# Editing a nanobody against CEMIP

Our starting design was a nanobody with no well-defined position on its target, CEMIP (UniProt Q8WUJ3). The structures and binding effects that follow were all calculated, and only experiments could confirm them.

The target segment: NDFAYIEVDGKKYPSSEDGIQVVVIDGNQGRVVSHTSFRNSILQGIPWQLFNYVATIPDNSIVLMASKGRYVSRGPWTRVLEKLGADRGLKLKEQMAFVGFKGSFRPIWVTLDTEDHKAKIFQVVPIPVVKKKKL

The starting nanobody: QVQLVESGGGLVQPGGSLRLSCAASGFTFSDYDMTWVRQAPGKGPEWIAYIYDSGDTMRDDSTKGRFTISRDNAKNTLYLQMTSLKPEDTALYYCARGFPEWSPFDYRGPGTQVTVSS

A model of the two together, with the target as the first chain:
Amino acid sequence: NDFAYIEVDGKKYPSSEDGIQVVVIDGNQGRVVSHTSFRNSILQGIPWQLFNYVATIPDNSIVLMASKGRYVSRGPWTRVLEKLGADRGLKLKEQMAFVGFKGSFRPIWVTLDTEDHKAKIFQVVPIPVVKKKKL
Amino acid sequence: QVQLVESGGGLVQPGGSLRLSCAASGFTFSDYDMTWVRQAPGKGPEWIAYIYDSGDTMRDDSTKGRFTISRDNAKNTLYLQMTSLKPEDTALYYCARGFPEWSPFDYRGPGTQVTVSS
């Protein structure tokens, strides 16, 4: 079925289950420090695993998210996107890709692409010690 | 000490209405998103509605517009207005804090029982 992955500096992070995958990059060094998936059963109710995960992400982190298959596109979990810099009130379509940031400001490169067929972001993110990243 | 205390549940006939309240104390209520969750016996928790610190809301489509979340920041109180109640709405209803700290295990109330039965 659907092909979904996150790619950072040439390394791919695939997802095997429908839902949302997340990759966290240290904003000072540009290194991937975490890759995690959240299946639909977690996203539909109170998504405690996702909330706790995001709460533990250090400030100054780049947070990449991508949908896999038919994901839960509504509900309290979507507030996480807004806290990572997405515009409030956006409706998610059948696919999404997101480049966000955990910190006290919203960088200009924070981006959400959501489409019914395919969502894709290709982006170079400047950081102080500089690494490029790509969804 | 964070406290959330729900009230307003009870026994109601199908088609009836209830308004649930959640009194909050021990934190700056207006800084937090809030949510209502229900749990029927033997089932996992099911979020009902979510309200932002700004007052904007989300709700679960499964209630089909029958439930409305609101907040009164001056009274540190969260509300759930429930209408057209059905037997499948029978559950323990509780409130919980959302962002910036989402820890429903630590920061939810004990809940108020809603029973819809003829």

Residues are numbered sequentially along each chain, not by an antibody scheme. Each mutant was made from the parent sequence, meaning the best nanobody up to that point.

## P100->S/F105->W/Y107->S

We began in CDR3 with P100->S/F105->W/Y107->S, and the predicted effect was negative. Neither the parent sequence nor the mutant could be placed reliably, so contacts offered no explanation.

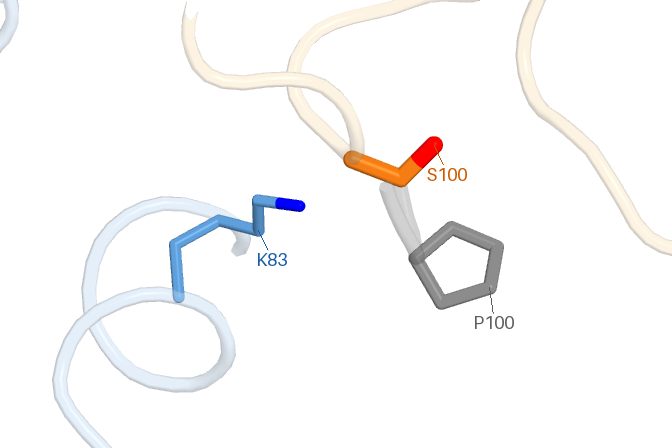
P100->S near target K83, with the old binder laid onto the new pose, the old side chain gray, the new one orange and the target's residues blue. Dashes in these pictures mark polar contacts in a single prediction; the description keeps to bonds found in a majority of the models.

## D33->Y/Y50->M/Y52->E

The predicted effect of D33->Y/Y50->M/Y52->E was also negative. CDR1 lost an acid and CDR2 lost two aromatic rings, but with the placement still uncertain, the cause was unclear.

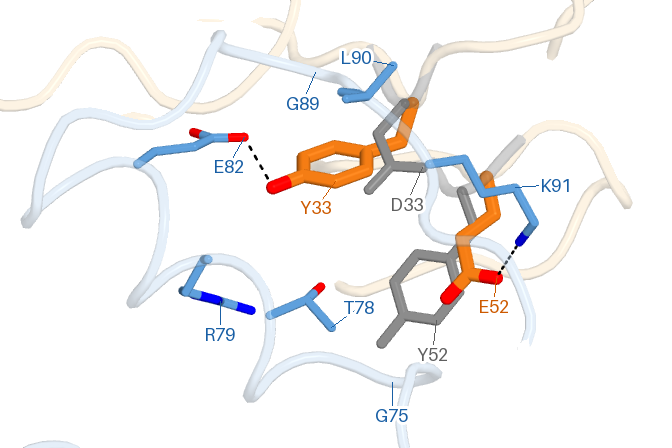
D33->Y/Y52->E near target T78, R79 and E82, with the old binder laid onto the new pose.

## D53->E/F99->I/W102->E

For D53->E/F99->I/W102->E, the prediction was negative again. This mutant lengthened a CDR2 acid and removed two CDR3 aromatics without settling onto the target, and the starting design remained the parent sequence.

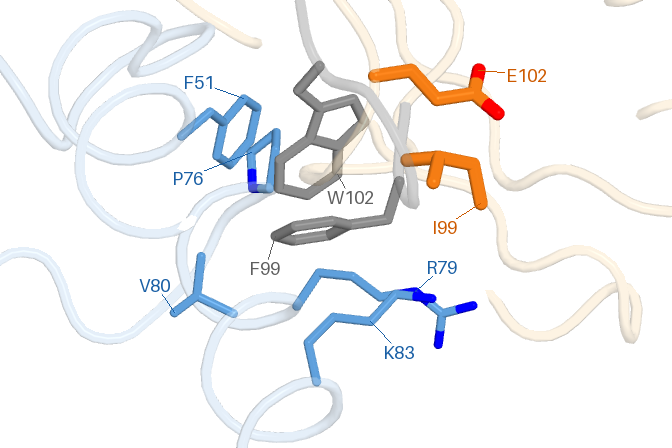
F99->I/W102->E beside target F51, P76, R79, V80 and K83.

## Y32->H/P100->S/P104->Y

Y32->H/P100->S/P104->Y had a positive predicted effect and became the parent sequence. Now we had an interface to look at. In CDR3, Y104 lay against target N52 and made a backbone hydrogen bond to it, while S100 grazed target A55. H32, in CDR1, had no consistent partner.

Replacing two prolines may have freed the loop to fit the target's helix, although no single edit could take the credit.

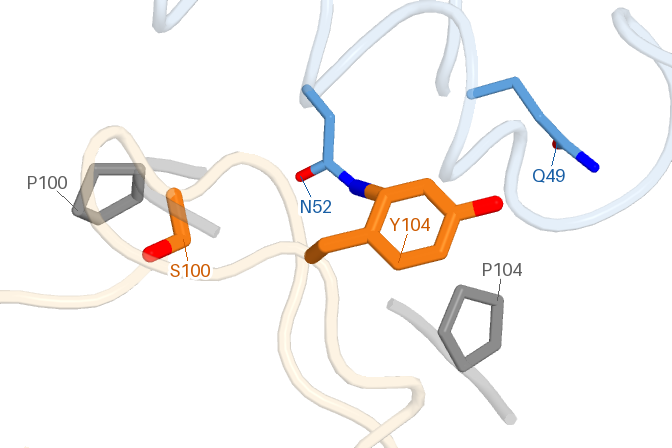
P104->Y/P100->S with target Q49 and N52, the old binder superimposed on the new pose.

## S100->D/S103->G

With S100->D/S103->G, the predicted effect was negative. These CDR3 serines had made glancing contact with target A55 and N52, respectively, and the mutant lost its defined position. A charge beside alanine, or glycine's extra flexibility, may have unsettled the loop.

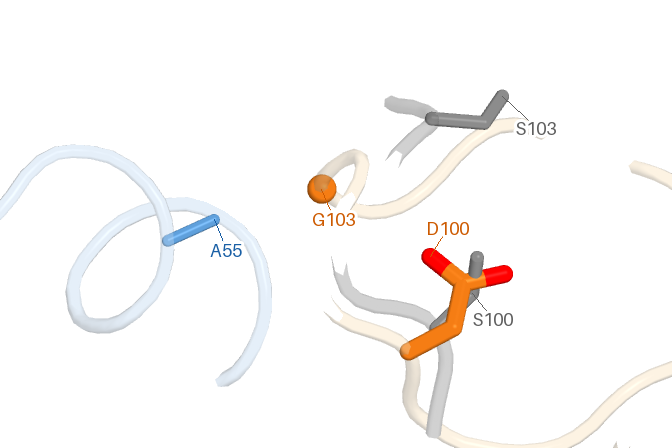
S103->G/S100->D near target A55, with the old binder laid onto the new pose.

## T35->I/F105->A

T35->I/F105->A came out positive in the prediction, and both edits were carried forward. In CDR1, T35 had rested on target I46, whereas I35 reached both I46 and P76. A larger, nonpolar side chain plausibly suited that hydrophobic pair. In CDR3, A105 gave up only a faint contact with target W48. The two contributions could not be separated.

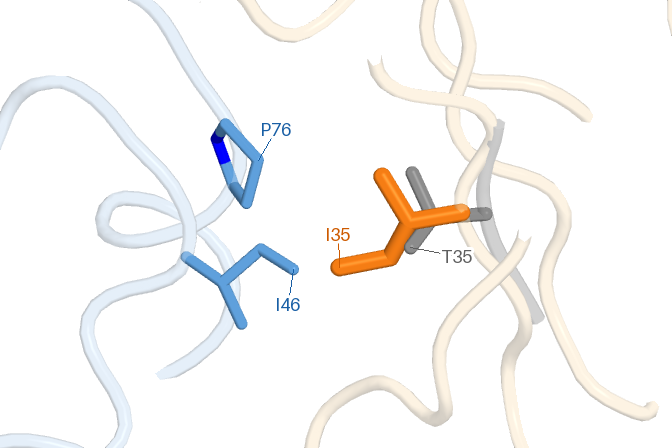
T35->I beside target I46 and P76.

## S54->Y/G98->L/F99->I/Y104->E

The predicted effect of S54->Y/G98->L/F99->I/Y104->E was strongly negative. In CDR3, F99 had nestled among target F51, V54, A55, R79, V80 and K83, and Y104 now leaned on target W48 in the parent sequence. Binder S54 and G98 had skimmed target R88 and F51, respectively.

The mutant could not be placed reliably. Losing two rings may have undone the packing, and the added bulk at the small positions may have crowded the interface.

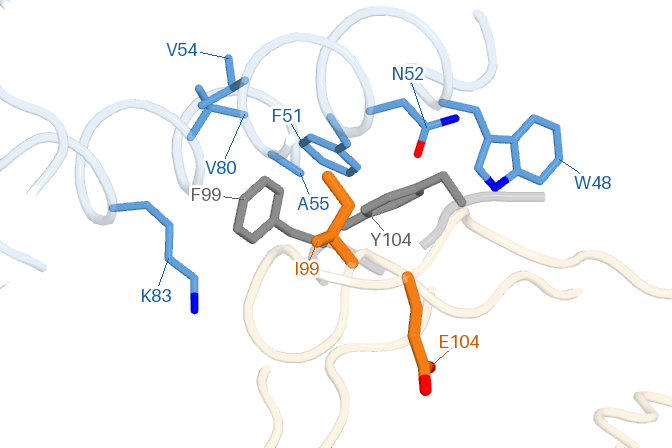
F99->I/Y104->E with target residues including W48, F51, V54 and V80.

## D33->Q/F99->V/Y104->L

D33->Q/F99->V/Y104->L likewise had a large negative predicted effect. D33, in CDR1, had formed a salt bridge with target R79, which neutral glutamine cannot reproduce. Smaller aliphatic side chains also replaced both CDR3 rings, and no dependable pose remained. The lost charge, the lost aromatic surface or both could have been responsible.

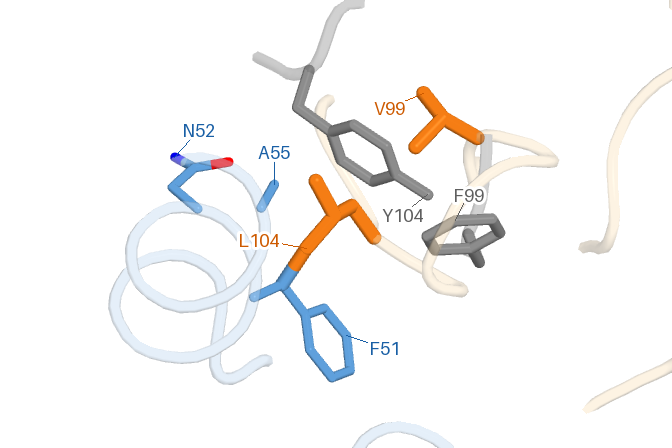
F99->V/Y104->L near target F51, N52 and A55, the old binder superimposed on the new pose.

## D53->E/F99->W/W102->K/A105->H

For D53->E/F99->W/W102->K/A105->H, the predicted effect was positive, giving us a new parent sequence. W99 sat among the same target residues as F99, and its larger ring system may have filled that space between the helices more fully.

Binder positions 53 and 102 had no persistent contacts before or after, while H105 brushed target W48 and N52. Elsewhere, binder R59 gained a backbone hydrogen bond to target R74, and binder M58 came away from target R79. Tryptophan was a tempting explanation, but it was never tested alone.

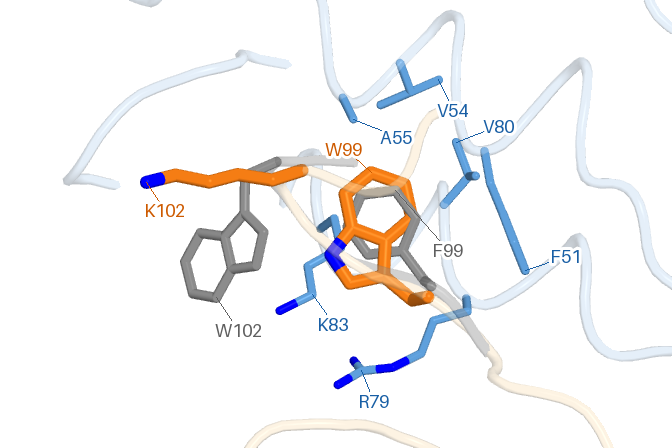
F99->W/W102->K with target F51, V54, A55, R79, V80 and K83.

## I35->T/E53->D/R59->E

I35->T/E53->D/R59->E was roughly neutral in the prediction, so the parent sequence stayed. T35 kept target I46 but lost P76. In CDR2, E59 lost the hydrogen bond to target R74, while D53 gained a salt bridge with target R79. The gain may have offset the losses.

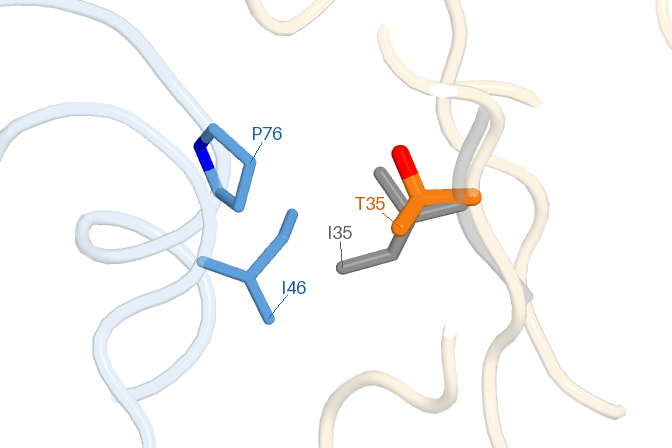
I35->T next to target I46 and P76.

## I35->M

On its own, I35->M made little predicted difference and was not kept. Methionine covered target I46 and P76 as isoleucine had, suggesting that either hydrophobic shape would do. Target W48 picked up a backbone hydrogen bond from binder R97 and packing from binder R108, while binder Y50 lost contact with target R79.

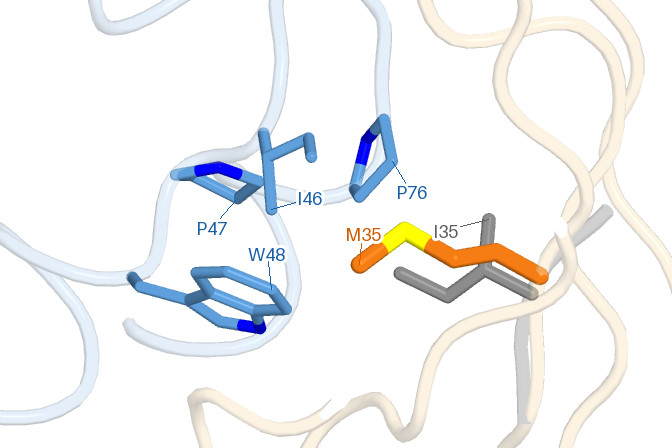
I35->M among target I46, P47, W48 and P76.

## E53->D/S103->Y

E53->D/S103->Y left the prediction essentially unchanged, and the parent sequence stood. D53 just reached target R79, and Y103 touched target N52 as lightly as serine had.

Around them, binder S54 gained a hydrogen bond to target R88, and binder R97 and H105 gained backbone hydrogen bonds to target W48. Binder I35, Y50 and R59 let go of target P76, R79 and R74, respectively. It looked like an even trade.

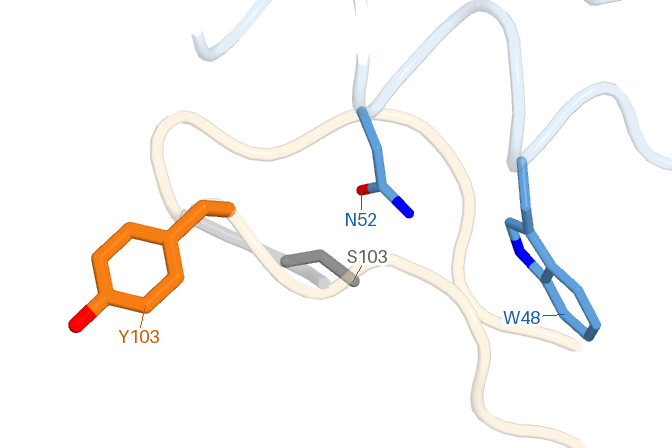
S103->Y near target W48 and N52.

## I35->M/E53->D/H105->R

The predicted effect of I35->M/E53->D/H105->R was about neutral too, and these edits were dropped. M35 again lay against target I46 and P76, and binder R108 also reached target I46. Neither D53 nor R105 held a lasting contact, suggesting that the light contacts of H105 were dispensable.

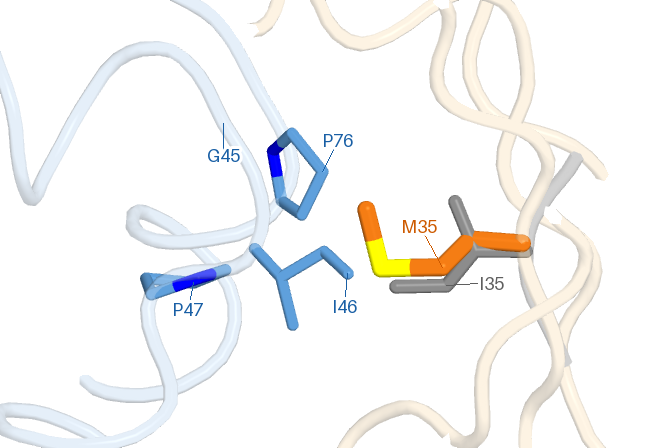
I35->M with target G45, I46, P47 and P76.

## D33->Y/R59->Y

D33->Y/R59->Y had a strongly negative predicted effect. In the parent sequence, D33 had paired with target R79, and R59 had made its backbone hydrogen bond to target R74. The mutant had no settled position. Losing the salt bridge was a plausible cause, since every mutant that replaced D33 fared worse, though always alongside other edits.

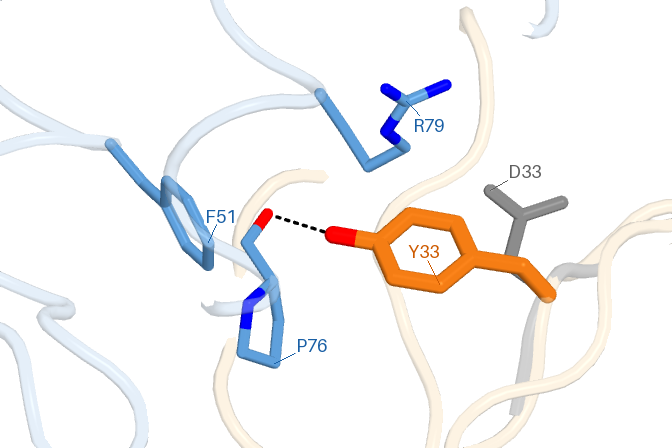
D33->Y near target F51, P76 and R79, with the old binder laid onto the new pose.

## The resulting nanobody

The best design came from the D53->E/F99->W/W102->K/A105->H mutant. Relative to the start, it carried Y32->H/T35->I/D53->E/F99->W/P100->S/W102->K/P104->Y/F105->H. Their combined predicted effect was strongly positive, and the interface was modelled with moderate confidence.

Its sequence: QVQLVESGGGLVQPGGSLRLSCAASGFTFSDHDMIWVRQAPGKGPEWIAYIYESGDTMRDDSTKGRFTISRDNAKNTLYLQMTSLKPEDTALYYCARGWSEKSYHDYRGPGTQVTVSS

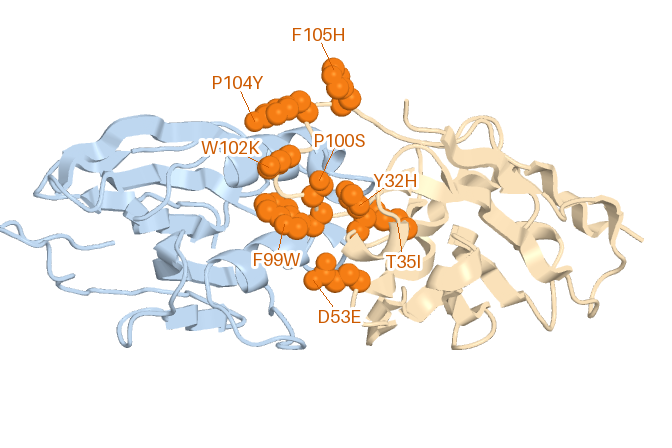
The whole complex, with the target pale blue, the binder pale orange and side chains that differ from the start as orange spheres.

So what did this target want? The predictions favored a large aromatic at binder position 99, between the target helices bearing F51 and V80, and an acid at binder position 33, facing target R79. At binder position 35, isoleucine or methionine covered target I46 and P76, although threonine was tolerated in one combination.

Other binder residues supported that core. Y50 and Y52 lay against target R79, with Y52 also hydrogen-bonding to target E82. The acids D56 and D61 paired with target R88 and R74, respectively. Nonpolar V37 and A96 met target I46, W47 and M58 covered target G75 and P76, and D106 rested on target W48.

The predictions allowed some variety at binder positions 53 and 105. They disfavored combinations that removed the charge at 33, put smaller aliphatic side chains at 99 or took the ring away from 104.